# A nanobody against a bacterial nucleotidyltransferase domain

The surface we will be looking at is mostly helical, with hydrophobic side chains among polar and charged ones, and a few loop residues alongside. It belongs to a bacterial polymerase beta nucleotidyltransferase domain-containing protein, and the binder covering it was a 121-residue nanobody. Every structure and binding outcome I describe was computed, and none was measured.

Here is the target: MNKIIYLISTHINIFELFTEVYIFGSIVKNSEFPNDIDLLLVYEEYTKEIENEKNIIDEFLATLFKLEIDITLLSEKELMQTNFLEKISFNYQKLK

And the starting nanobody: QVQLQESGGGLVQAGGSLRLSCAASGTTISDKAAGWYRQAPGKEREFVAAIDSKGYALYADSVKGRFTISRDNAKNTVYLQMNSLKPEDTAVYYCAVEDVDVRLGNFSTYWGQGTQVTVSS

Numbering runs sequentially along each chain, without an antibody scheme. Mutated residues are always the binder's, and the partners they touch are the target's. Each candidate was compared with the best so far, which I call the working design.

## CDR2 and its neighbouring loops

We began with D52T and L58V in CDR2, and G105N in CDR3. Asp52 lay against the target's Phe60 and Thr63, Leu58 against Ile14, Ile56 and Phe60, and Gly105 grazed Phe33. Affinity was estimated to be higher, and all three mutations were kept. Thr52 added a hydrogen bond to Thr63, Val58 let go of Ile56, and Asn105 stayed peripheral. The new bond may have helped, but no mutation was tested alone.

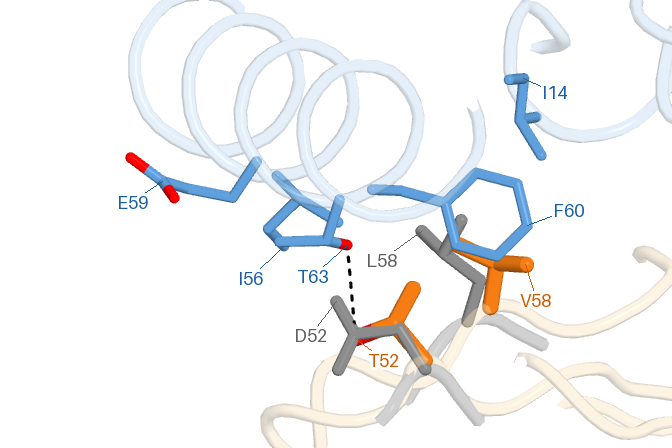
L58V and D52T, with old side chains gray, new ones orange, and target residues, including Ile14, Phe60 and Thr63, blue. Here and below, any dashes link polar atoms that lie close in one sampled model; the discussion ignores those that don't recur across predictions.

Next came A33G, A50G and T52E. Ala33, in CDR1, brushed Leu64, Ala50 rested on Phe60, and Thr52 held Phe60 and Thr63. With these mutations, engagement was expected to be severely impaired. No reliable pose emerged. Two glycines may have loosened the nanobody, or glutamate may have been unwelcome near the target's Glu59.

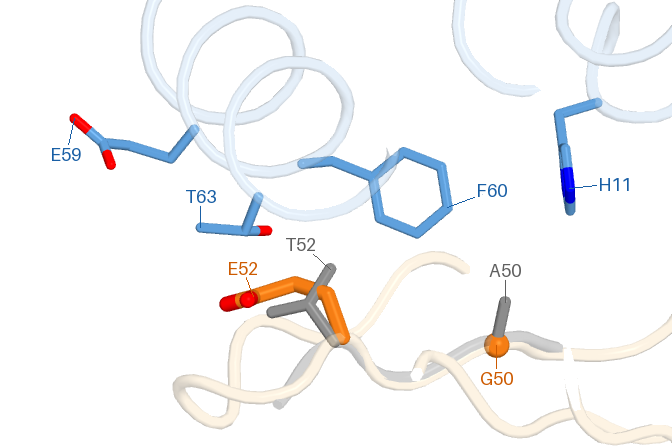
T52E and A50G laid onto the earlier pose, near target Glu59, Phe60 and Thr63.

A57N and F107L changed a CDR2 alanine that skimmed Ile56 and a CDR3 ring seated on Lys3 and Ile4. The predicted verdict was a poorer binder. Its placement was uncertain, so I can only suggest that leucine was a poor substitute for the broad ring.

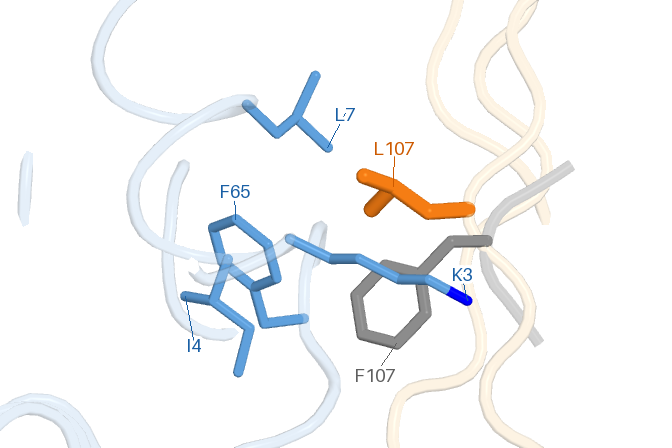
F107L beside target Lys3, Ile4, Leu7 and Phe65.

Y56N and F107Q replaced that same ring along with Tyr56, which lay on Glu59 and Thr63. The computed call was a loss, again without a dependable pose. Trading two aromatics for smaller amides probably removed useful packing surface.

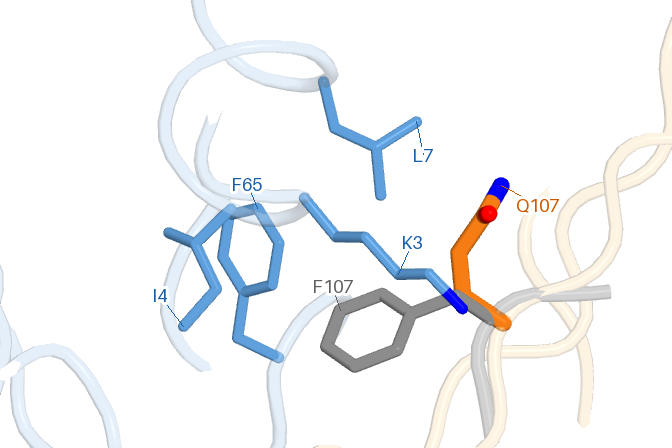
F107Q beside target Lys3, Ile4, Leu7 and Phe65.

A57I and R103K revisited the alanine near Ile56 and changed a CDR3 arginine hydrogen-bonded to Asn35. The modelled interaction was about the same, so the working design stayed. Ile57 still hardly reached the target, while Lys103 settled on Leu67. With contacts elsewhere both gained and lost, the Asn35 bond seemed dispensable.

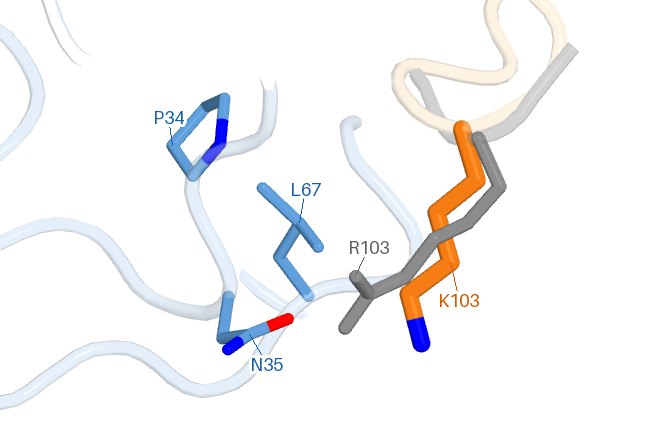
R103K with target Pro34, Asn35 and Leu67.

Y56R came alone, replacing the tyrosine on Glu59 and Thr63. Estimated affinity rose, and the mutation was carried forward. Arg56 formed a salt bridge with Glu59 and lay against Ile56 and Phe60, although the binder's Thr52 lost its hydrogen bond. Arginine probably suited this spot because its long stem can cover hydrophobic surface while its tip pairs with an acid.

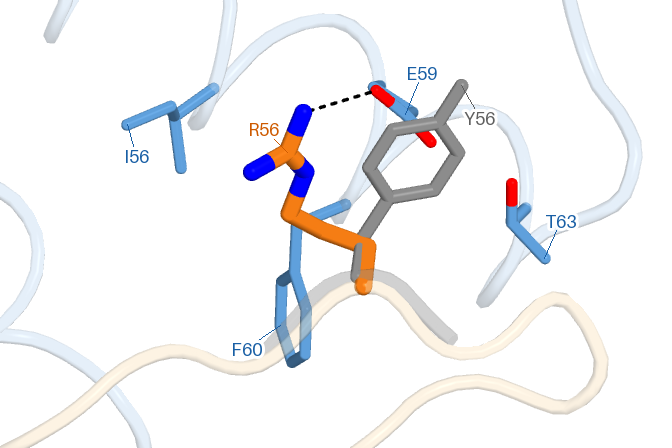
Y56R among target Ile56, Glu59, Phe60 and Thr63.

## Around the target's Phe60 and Leu64

T52S and E98Q altered the threonine on Phe60 and Thr63, and a CDR3 glutamate just within reach of Leu7, His11 and Leu64. Engagement was predicted to be enhanced, and both entered the working design. The new residues kept the same partners, while the binder's Phe47 gained Ile14 and its Val100 gained Leu64. Removing a charge beside leucines may have made that surface easier to bury.

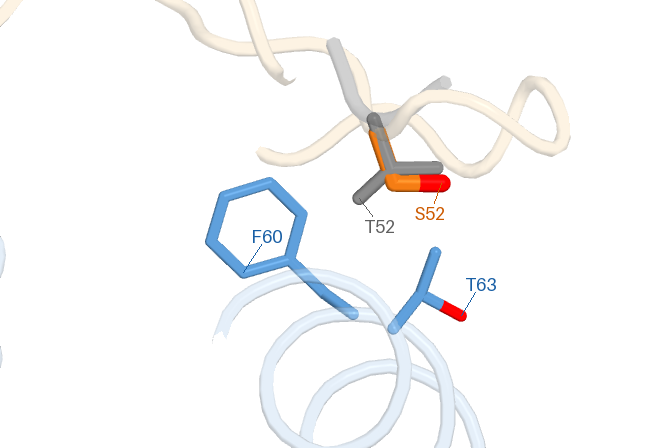
T52S against target Phe60 and Thr63.

Then came V58I and S108T. Val58 touched Ile14 and Phe60, whereas Ser108, in CDR3, had no lasting partner. The computed verdict was a much poorer binder. Ile58 kept both partners, but the binder's Val100 lost its backbone bond to Lys66 and its Phe107 lost Ile4, despite new bonds from CDR3 to Lys3. Extra bulk at position 58 may have disturbed the fit.

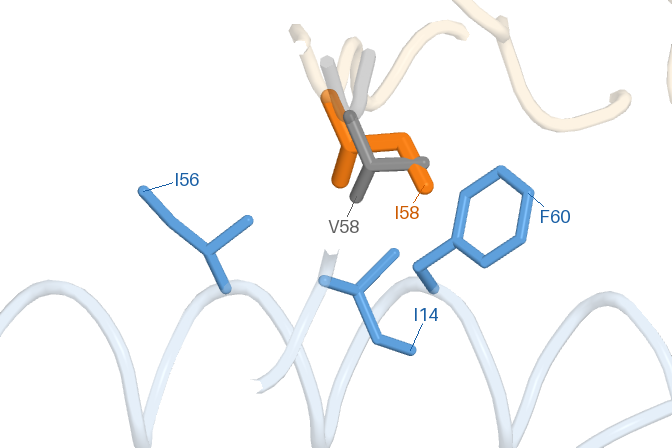
V58I with target Ile14, Ile56 and Phe60.

R56Y, V58F and V100I changed the arginine paired with Glu59, the valine on Ile14 and Phe60, and the valine on Leu64 and Phe65. The predicted call was a heavy loss. Phe58 added Ile56 and Ile100 added Leu7, but the Glu59 salt bridge and the backbone bond to Lys66 disappeared. More hydrophobic bulk apparently could not compensate.

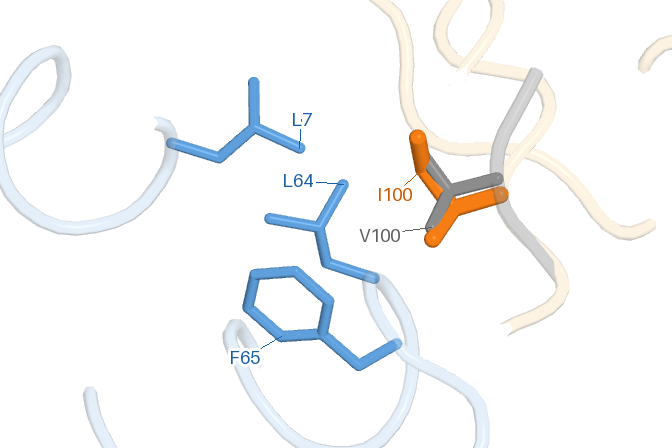
V100I with target Leu7, Leu64 and Phe65.

S52T and S108T added a methyl group each to the serine on Phe60 and Thr63 and to the serine without a partner. The modelled interaction was strengthened, and both were kept. Thr52 now hydrogen-bonded to Glu59, and the binder's Ala33 gained Phe60 and Thr63. Thr108 still made no steady contact. Its presence here pointed to V58I as the likelier cause of that earlier pair's loss.

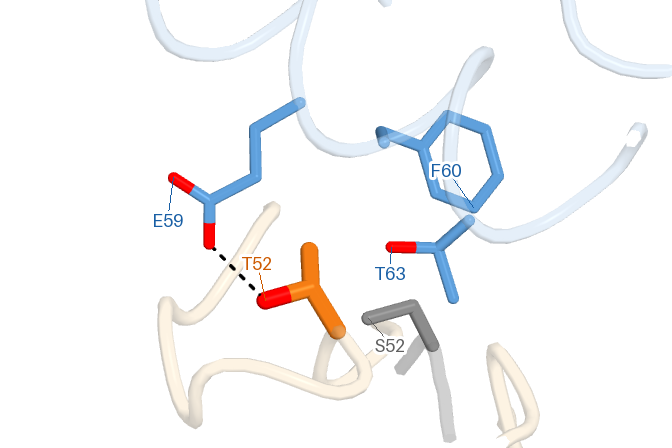
S52T with target Glu59, Phe60 and Thr63.

## CDR3 and the target's N-terminal end

In Q98E and N105G, the old glutamine rested on Leu64, and the asparagine by now hydrogen-bonded to Asn2 and the backbone of Lys3 and Ile4. Affinity was estimated to be far lower. Glu98 still touched Leu64, while Gly105 lost those bonds. Either the charge beside a leucine or the missing bonds could have been responsible.

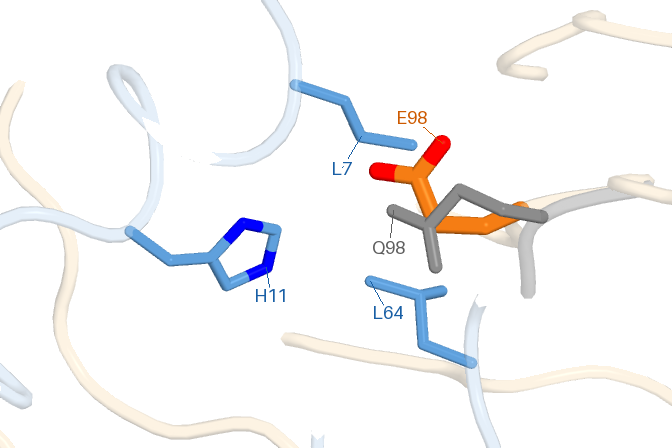
Q98E near target Leu7, His11 and Leu64.

A34P and N105G paired a CDR1 alanine lacking steady contact with that same hydrogen-bonding asparagine. Engagement was expected to improve, and this became the working design. The new proline had no steady partner and Gly105 only grazed Lys3, but the binder's Phe107 exchanged Tyr6 for Ile4 and Phe65. The contacts did not explain proline's role. Since glycine was tolerated here, Q98E became the likelier culprit in the previous candidate.

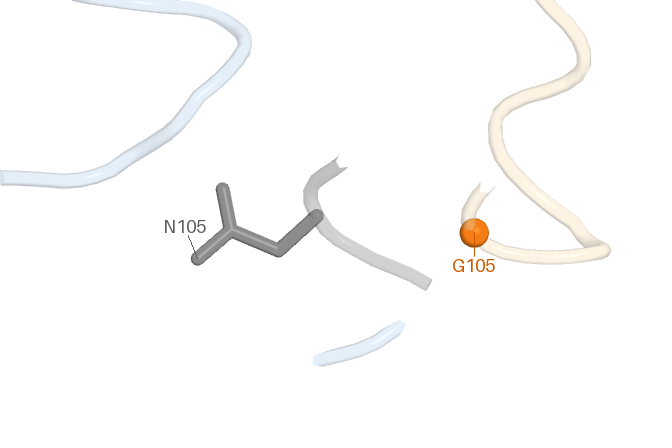
N105G, with the old binder laid onto the new pose.

Q98Y and V102F put rings in place of the glutamine on Leu7 and Leu64 and the valine nestled among the target's Ile4, Pro34, Phe65 and Leu67. The predicted verdict was a greatly impaired binder. Tyr98 added His11, but Phe102 lost Pro34 and Leu67, suggesting that the ring was too large for valine's niche.

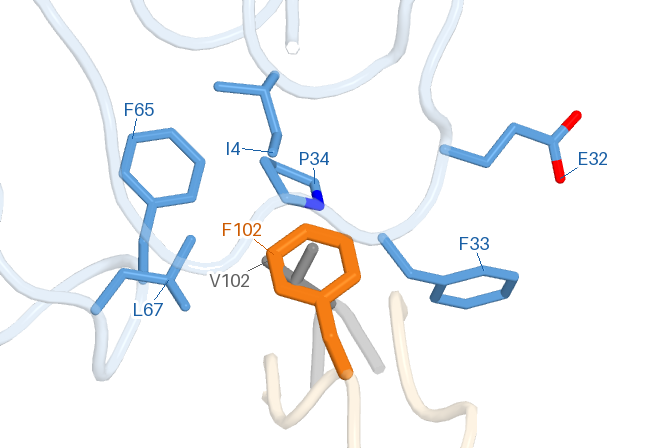
V102F among target residues including Ile4, Pro34, Phe65 and Leu67.

## The helix bearing the target's Glu59

T52Y, S53A and R56H all fell in CDR2. Thr52 and Arg56 both bonded to Glu59, and Ser53 brushed Thr63. The computed call was a large loss. The nanobody shifted, Tyr52 reached over to His11, and His56 made no salt bridge. An oversized residue at 52 and the lost charge could both have contributed.

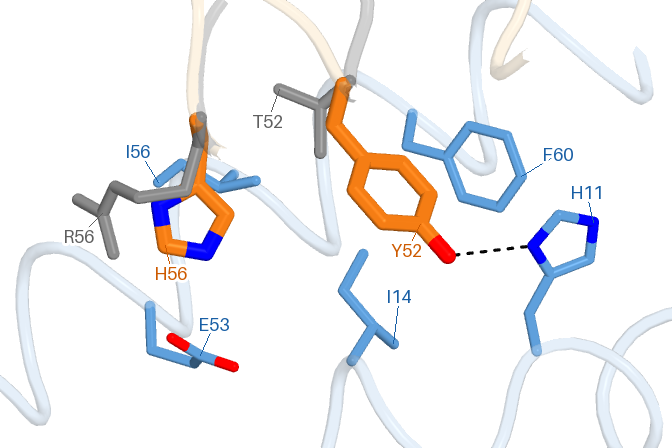
T52Y and R56H, with the old binder laid onto the new pose, near target His11, Ile14, Ile56 and Phe60.

V58F and F107Q changed the valine now on Ile56 and Phe60 and the ring on Lys3, Ile4 and Phe65. The modelled interaction was sharply weakened, with no trustworthy pose to inspect. Both mutations had appeared in earlier losses, consistent with crowding at 58 and lost packing at 107.

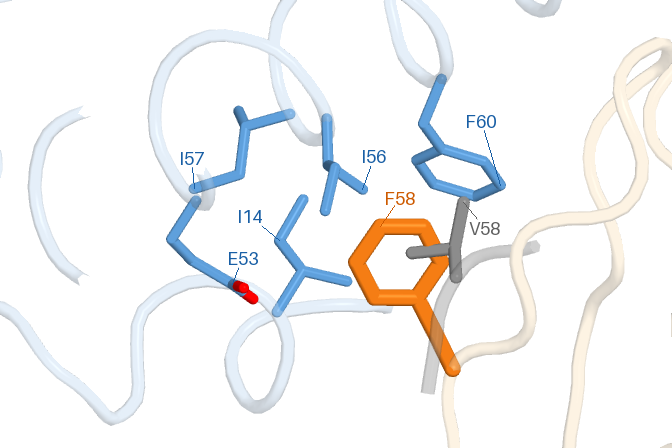
V58F among target residues including Ile14, Ile56 and Phe60.

T52E and V102E replaced the threonine bonded to Glu59 and the valine among Ile4, Pro34, Phe65 and Leu67. Estimated affinity fell steeply, and the binder could not be placed reliably. Plausibly, one glutamate was repelled by Glu59 while the other brought charge into a hydrophobic niche.

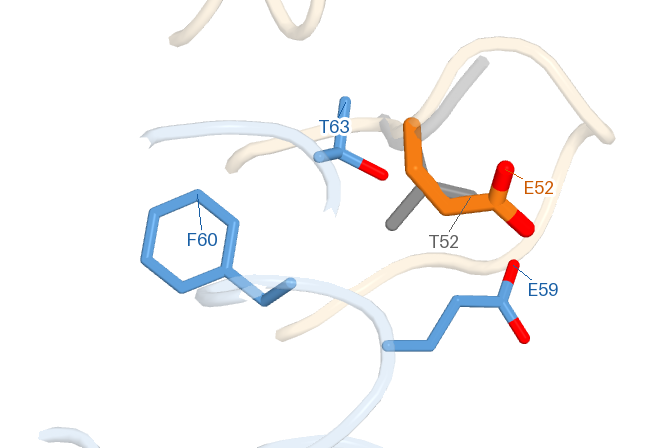
T52E laid onto the earlier pose, beside target Glu59, Phe60 and Thr63.

T52N and R56Y changed both residues bonded to Glu59. Engagement was predicted to suffer badly. Asn52 bonded to the backbone of Glu59 but left Phe60, and Tyr56 touched Glu59 without a salt bridge. Undoing Y56R probably explained at least part of the loss.

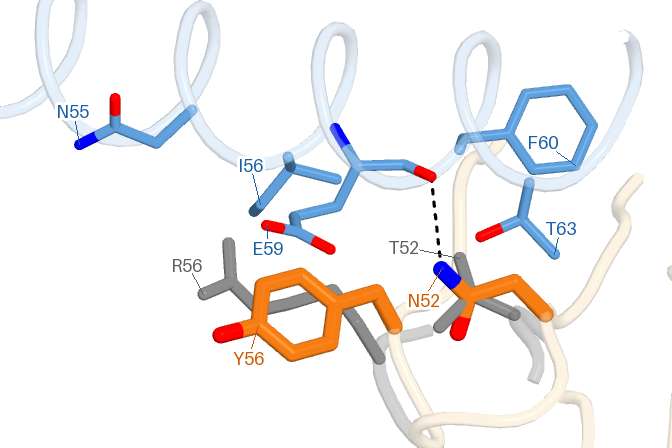
T52N and R56Y near target Ile56, Glu59, Phe60 and Thr63.

## The whole interface

The best design was the one reached with A34P and N105G, and it was predicted to bind far better than the start. It carried A34P, D52T, Y56R, L58V, E98Q and S108T, with position 105 back at its original glycine.

Its sequence: QVQLQESGGGLVQAGGSLRLSCAASGTTISDKAPGWYRQAPGKEREFVAAITSKGRAVYADSVKGRFTISRDNAKNTVYLQMNSLKPEDTAVYYCAVQDVDVRLGNFTTYWGQGTQVTVSS

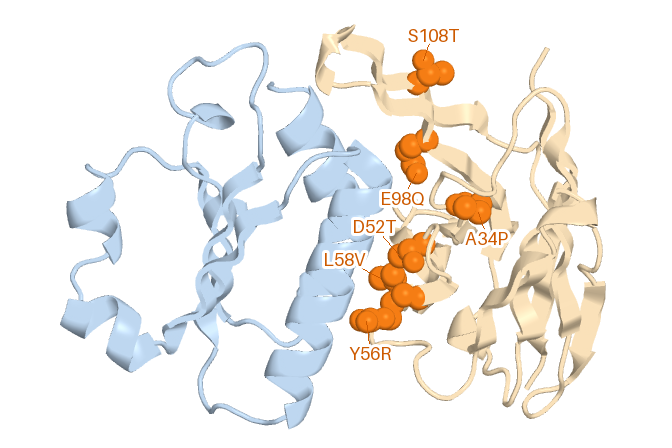
The final complex, with the target pale blue, the binder pale orange, and side chains that differ from the start as orange spheres.

So what did this target want? In CDR2, the predictions favored arginine at 56, paired with the target's Glu59, the only gain traced to a single mutation. They also favored a small hydroxyl side chain at 52 and a compact valine at 58, both on Phe60. In CDR3, they favored neutral glutamine at 98 beside Leu7 and Leu64, with valines at 100 and 102 and phenylalanine at 107 gathered around Phe65. The binder's unmutated framework completed the interface, with Tyr37 and Phe47 on the target's His11, and Lys64 paired with its Glu53.

The predictions disfavored candidates with glutamate at binder positions 52, 98 or 102, larger side chains at 52, 58, 100 or 102, or no ring at 107. Those warnings came from combined mutations, so treat each as an inference.